# Fitting a helical minibinder to a DUF4232 surface

How does a helical protein grip a surface where greasy side chains, bare glycine backbone and charged groups lie side by side? Nonpolar patches call for close packing, while any polar group buried along with them needs a partner to replace the water it loses. The target is a DUF4232 domain-containing protein from Corynebacterium, and the binder is a 72-residue minibinder.

Target sequence: MPTAPPEVLQNDLPSESPAPEMAPETTGNREEDLASGTDKGACITENLEVVLANEQGAAGSRIFEVEFTNTGRKCEMIGFPGVSIIGDGVGRQIGAPANREPAGTDYVALNKGDSATATVTVSQAGAYDEAICSPTEADGLRVFPPANTNSVYVPIPGLTGCDNPDVSILSVGPVR

Starting binder: NLEEIKEEIEKLFKEIDYYLEKGETKEAKKLLKKAYKLIFKASIMGYKKEANKLWDEAFKYFEKYERKKKEQ

Backbone model:
């Protein structure tokens, strides 16, 4: 249950005749809309549902598509999620966080119900010297949506990580 | 139901914090594992938004656990 409603600043929509203008508007609230003329704001973790939408194998890798669905008002995101493999039944980080794939980023605008995806690639631990990798069963991913400091847990059965932060097996692409 | 699971998890968080402050990190870790299982249960029952908030809180308790363990 929500503890408090989201607070839209006291910009309740009084009726108002439009003045000459350049952009779409809400009638009656033009002066307040101009004062708050920010974009729709960044997508925040609280208003995103984050799930594993797809998985496929490739030679030497497992490739996951992580899907971010907006459950709140229109928002925008750009860039890379933070991603780590976690385990031990307590969210312990296994290995290094994901490296960002060398890829360009684009804004993704999400209306309520819209989704963006990011690709997460996990190299097979068996491709590494076992003494270096220290292969370790994992529980899934800890995912920070782009530019967010709160995270969510995405379970992935059968995931293996390298419990050595000097071995990088995890990469993440930008949201698209 | 969600409220009963949420109350149990919040009780676990209080107990985890108590053991962490006493330096009893093995007990705190056992309780943290139990909290994770209950949070996962809430998630599969369809309460994903609340479970996400509880997981984020649990991650912070795990980070406290790691700090306390290093002080030993």

All structures and binding effects here are computed predictions, not laboratory measurements.

At the start, binder helix 2 lies against the target's D88–G91 loop. Helix 3 runs from target E46 and E49, past N150–Y153, to I86, R92 and R142. Each design mutates the running best, initially the starting binder. Mutations always refer to the binder.

## The glycine-rich loop and its neighbours

The first design combines Y36H, K49Q and F59S, and is predicted to be a regression from the running best. Binder Y36 had covered target G89–G91, F59 had rested on target I86, G91 and R142, and K49 had only grazed the surface. The variant cannot be placed reliably. Shrinking both aromatics plausibly removes packing, but no single mutation can be blamed.

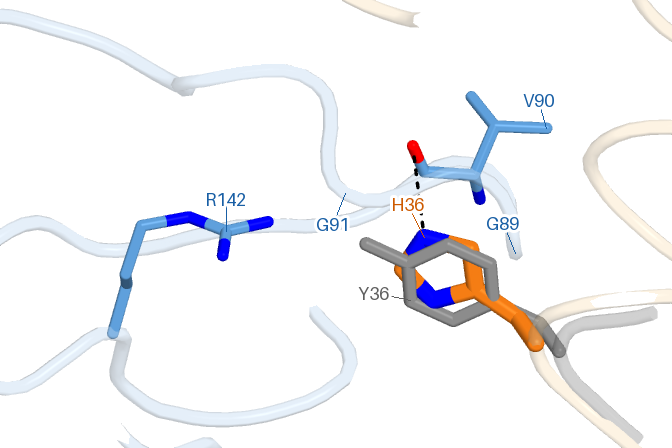
Y36H beside target G89, V90, G91 and R142, with the old side chain gray, the new one orange and target residues blue. Dashes in these pictures mark polar contacts in a single prediction; the text follows the consensus of the predictions, so the two can differ.

After E3A, N52E and F59I, the modelled binder holds the target more loosely, with no dependable pose. Binder E3 had no lasting contact, whereas N52 lay against target V152. A new charge there, or a branched chain replacing the flat F59 ring, could be responsible.

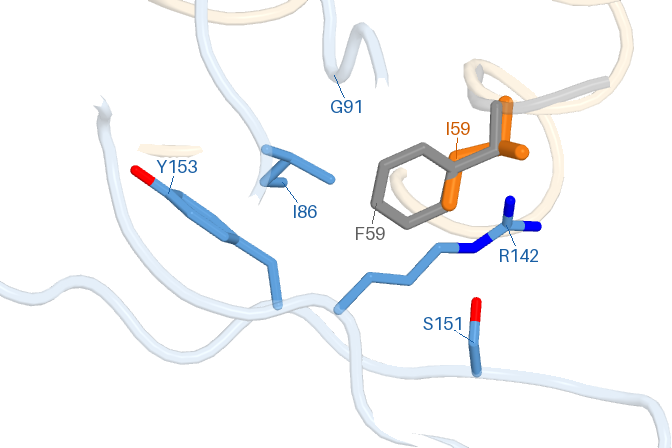
F59I laid onto the earlier pose, with target I86, G91, R142, S151 and Y153.

For F59Y alone, the predicted verdict is a loss. Only a hydroxyl is added, yet the placement becomes uncertain. The space among target I86, G91 and R142 may offer that group neither room nor a partner.

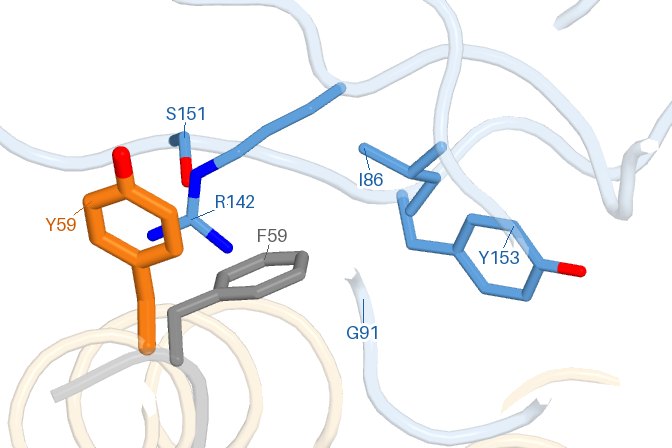
F59Y with target I86, G91, R142, S151 and Y153.

E66K is also a computed step back. Binder E66 only brushed target R92, and the lysine variant finds no clear pose. Repulsion between positive charges is a reasonable guess.

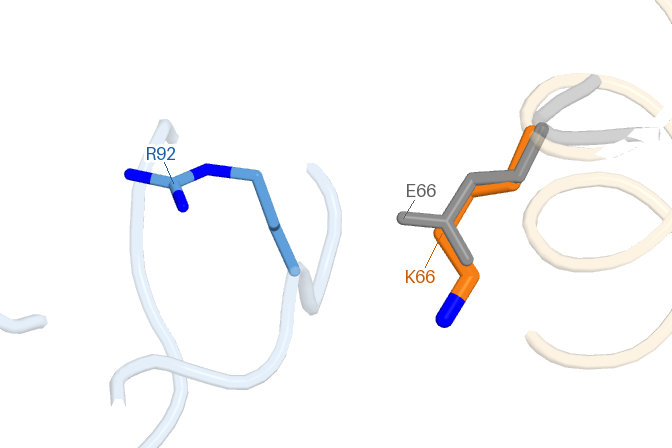
E66K laid onto the earlier pose, with target R92.

## The N150–Y153 stretch and the adjoining loop

After D56N, the binder is expected to hold about as tightly as the running best. The asparagine keeps the hydrogen bond to the backbone of target S151 but lets go of N150. The pose shifts, costing binder F59 some packing and E63 its salt bridge with target R142. These losses do not explain the level outcome, and the mutation is not kept.

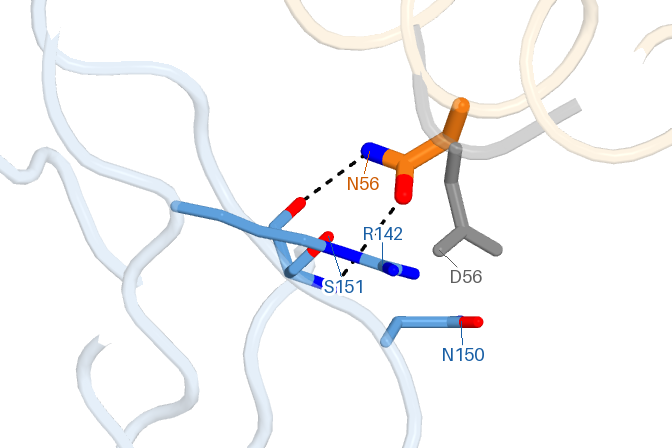
D56N with target R142, N150 and S151.

E3R with N52M scores as a predicted loss, without a trustworthy pose. Since binder position 3 made no steady contact, suspicion falls on the longer methionine beside target V152, though it is not tested alone.

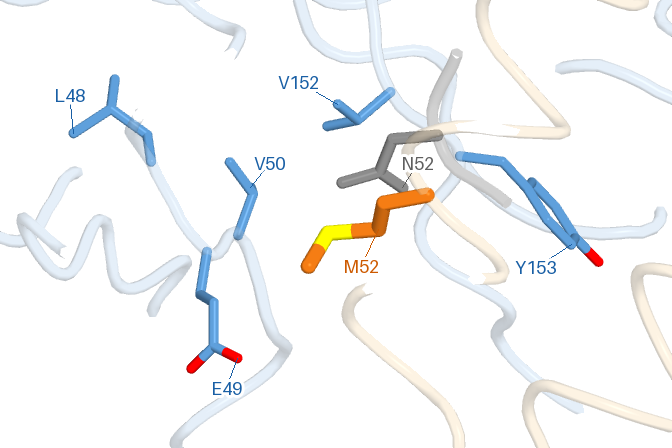
N52M with target L48, E49, V50, V152 and Y153.

Y36F is a predicted improvement and becomes the running best. The ring stays on target V90 and G91, giving up G89 and the hydrogen bond to the V90 backbone. Elsewhere, binder N52 gains a hydrogen bond to the backbone of target L48 and K48 settles against target E49, while D56 and F59 lose some contact. The ring's nonpolar face seems more useful than its hydroxyl.

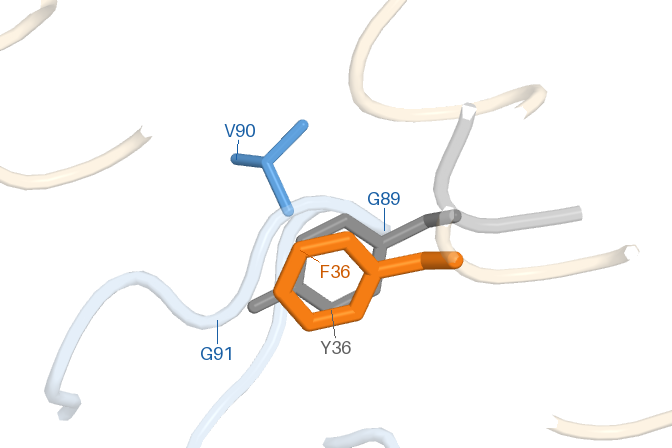
Y36F with target G89, V90 and G91.

After N52P and W55Y, the modelled binder holds on far more tightly, and both are carried forward. Proline drops the bond to target L48 but nestles against T45, E46 and V152. Tyrosine keeps the tryptophan's contacts with target V152 and Y153. Binder F40 reaches Y153 and F59 regains G91, although D56 releases target N150. Compact side chains may let helix 3 seat better, but the credit belongs to the pair.

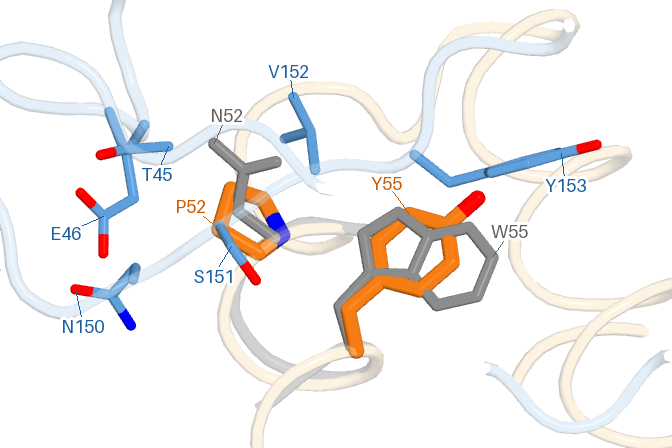
N52P and W55Y, with the old binder laid onto the new pose, beside target T45, E46 and N150–Y153.

## On and behind the contact face

For I39A, the computed verdict is a large loss, with no reliable placement. Binder I39 has no steady target contact, so the interface does not explain this. It may support the helices in this particular arrangement.

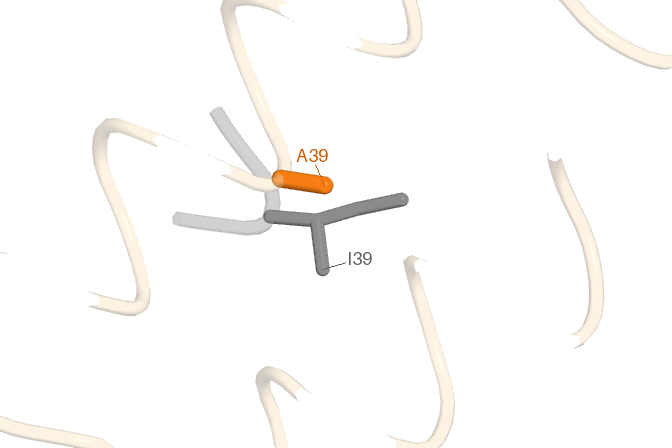
I39A, with no target residue close enough to be drawn.

I39A, P52D and F62A together are a large predicted improvement, and all enter the running best. Binder A39 stays off the target, and D52 only skims target L48, S151 and V152. A62 meets target G91, where phenylalanine had leaned on V90 and R92. In the shifted pose, binder D56 recovers hydrogen bonds to target N150 and the S151 backbone, while K29 loses its salt bridge with target D88 and F40 leaves the surface.

Removing bulk may permit a different seating, though neither P52D nor F62A is isolated. The lesson is that a mutation costly alone can be part of a favorable combination.

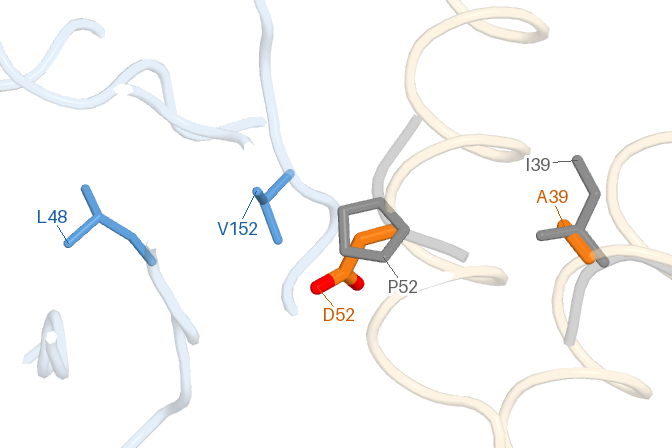
P52D and I39A, with the old binder laid onto the new pose, beside target L48 and V152.

After E10K, K53N and Y61W, predicted binding is about the same, and the running best stays. Of the original binder residues, only K53 even grazed the target, at E46, and no replacement makes a lasting contact. The pose moves and binder A62 slips off target G91, at little apparent cost.

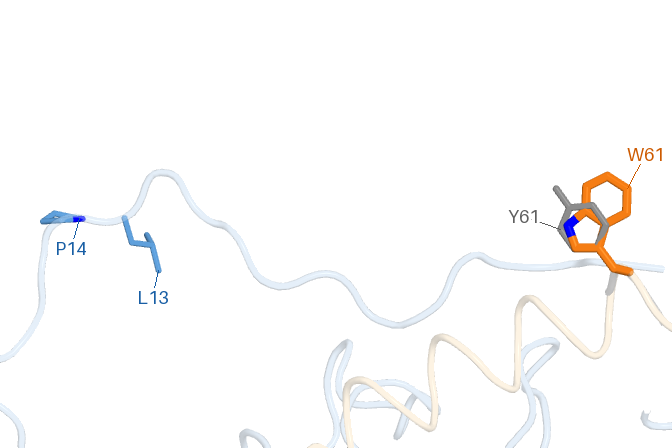
Y61W with target L13 and P14.

## Around R142 and across to helix 2

Scoring E63F gives a large predicted loss. Glutamate formed a salt bridge with target R142, while phenylalanine merely brushes target P6. The pose shifts, and a new hydrogen bond from binder K48 to the backbone of target V50 evidently fails to compensate. The arginine appears to favor an acidic partner.

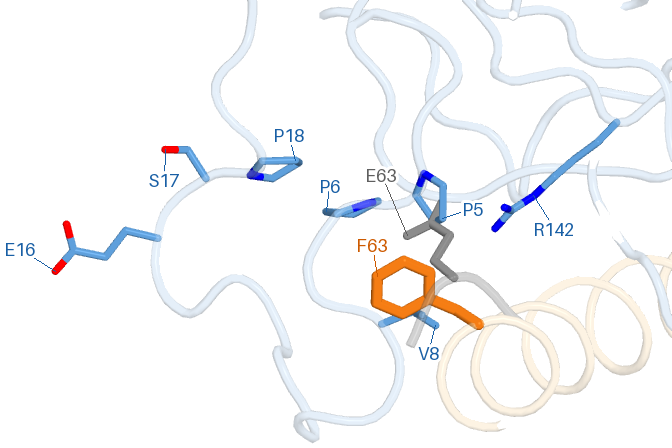
E63F with target P5, P6, V8, E16, S17, P18 and R142.

F36Y, Y61T and E63K make a large computed regression. Binder position 36 still covers target V90 and G91, and 61 remains out of contact. K63 trades the salt bridge for a hydrogen bond to target Q93. As the pose shifts, binder D56 takes up R142 and loses its hydrogen bond to N150. Charge reversal is the likeliest cause, though the restored hydroxyl may contribute.

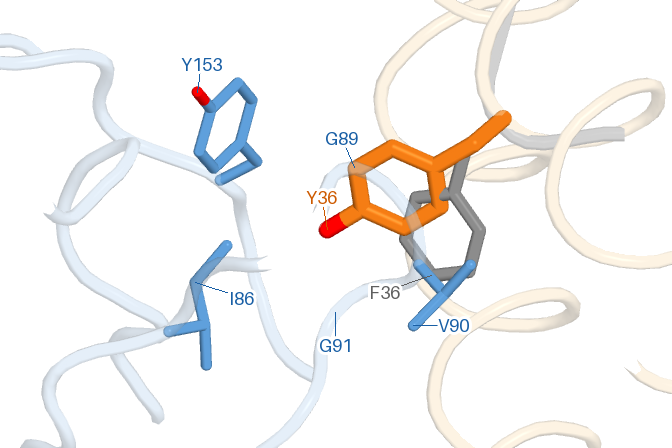
F36Y, with the old binder laid onto the new pose, beside target I86, G89, V90, G91 and Y153.

After F40E, the binder is predicted to hold more tightly, making this the running best. Neither side chain steadily touches the target, so direct contacts do not explain the gain. It may come from a shift in pose that extends binder F36 onto target G89.

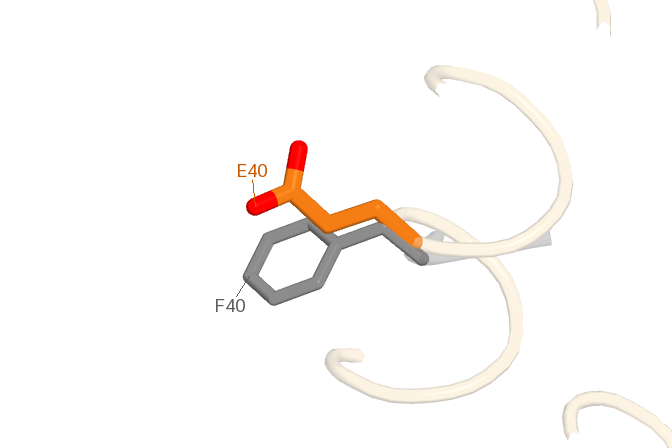
F40E, with no target residue close enough to be drawn.

For F59I with E63P, the predicted verdict is a large loss, and the pose is unresolved. The pair removes both the ring lying on target I86, G91, R142 and Y153 and the acid paired with R142. Proline may also distort helix 3.

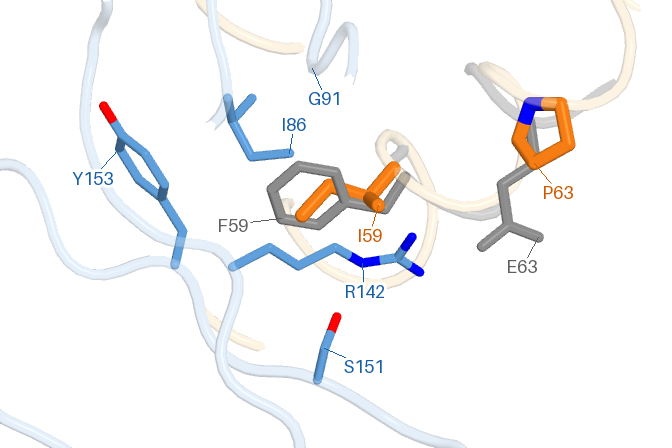
F59I and E63P laid onto the earlier pose, with target I86, G91, R142, S151 and Y153.

F36N with Y55Q is a modelled regression. N36 hydrogen-bonds to the backbone of target G89 instead of covering G89–G91, and Q55 still meets target Y153. Polar amides probably replace the broad aromatic surfaces poorly, although their separate costs are unknown.

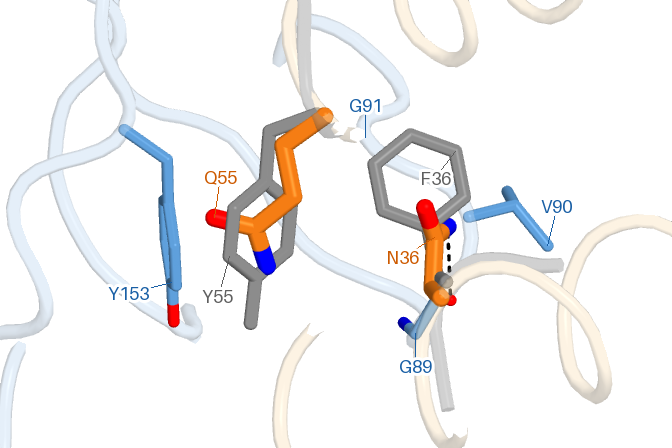
F36N and Y55Q with target G89, V90, G91 and Y153.

After F59E, the binder is expected to hold far more loosely, and no convincing pose emerges. Target R142 is nearby, but so are I86, G91 and Y153. As with the other replacements here, the likely problem is losing the fit of a plain, flat, nonpolar ring.

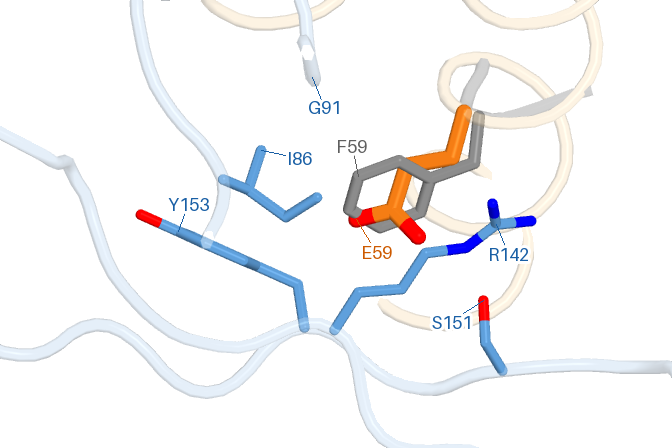
F59E laid onto the earlier pose, with target I86, G91, R142, S151 and Y153.

## The assembled interface

The best design overall carries Y36F, I39A, F40E, N52D, W55Y and F62A. It is predicted to bind far better than the start, with a confidently modelled interface.

Final binder: NLEEIKEEIEKLFKEIDYYLEKGETKEAKKLLKKAFKLAEKASIMGYKKEADKLYDEAFKYAEKYERKKKEQ

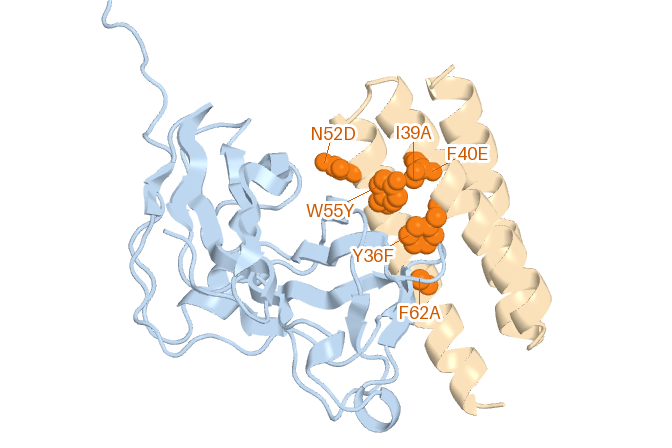
The final complex, with the target pale blue, the binder pale orange and side chains that differ from the start as orange spheres.

## What this target wants

The predictions favor phenylalanine at binder position 59, against target I86, G91, R142 and Y153, and at 36, over target G89–G91. Binder K29, L32 and K33 add packing around target V90, and Y55 supplies an aromatic partner for target Y153.

Around this packing, they favor glutamate at binder 63 for target R142 and at 66 beside target R92. Binder D56 hydrogen-bonds to target N150 and S151, though asparagine fared similarly in the starting design. Binder K53 pairs with target E46, but appears replaceable. Compact residues at binder 52 and 62 are favored in combination with other changes, and glutamate is preferred to phenylalanine at 40.

The predictions argue against replacing F59, even with tyrosine, putting polar groups at 36, or placing positive charges opposite the target's arginines. Long side chains at 52 are suspect, and alanine at 39 fares well only when 52 and 62 change with it.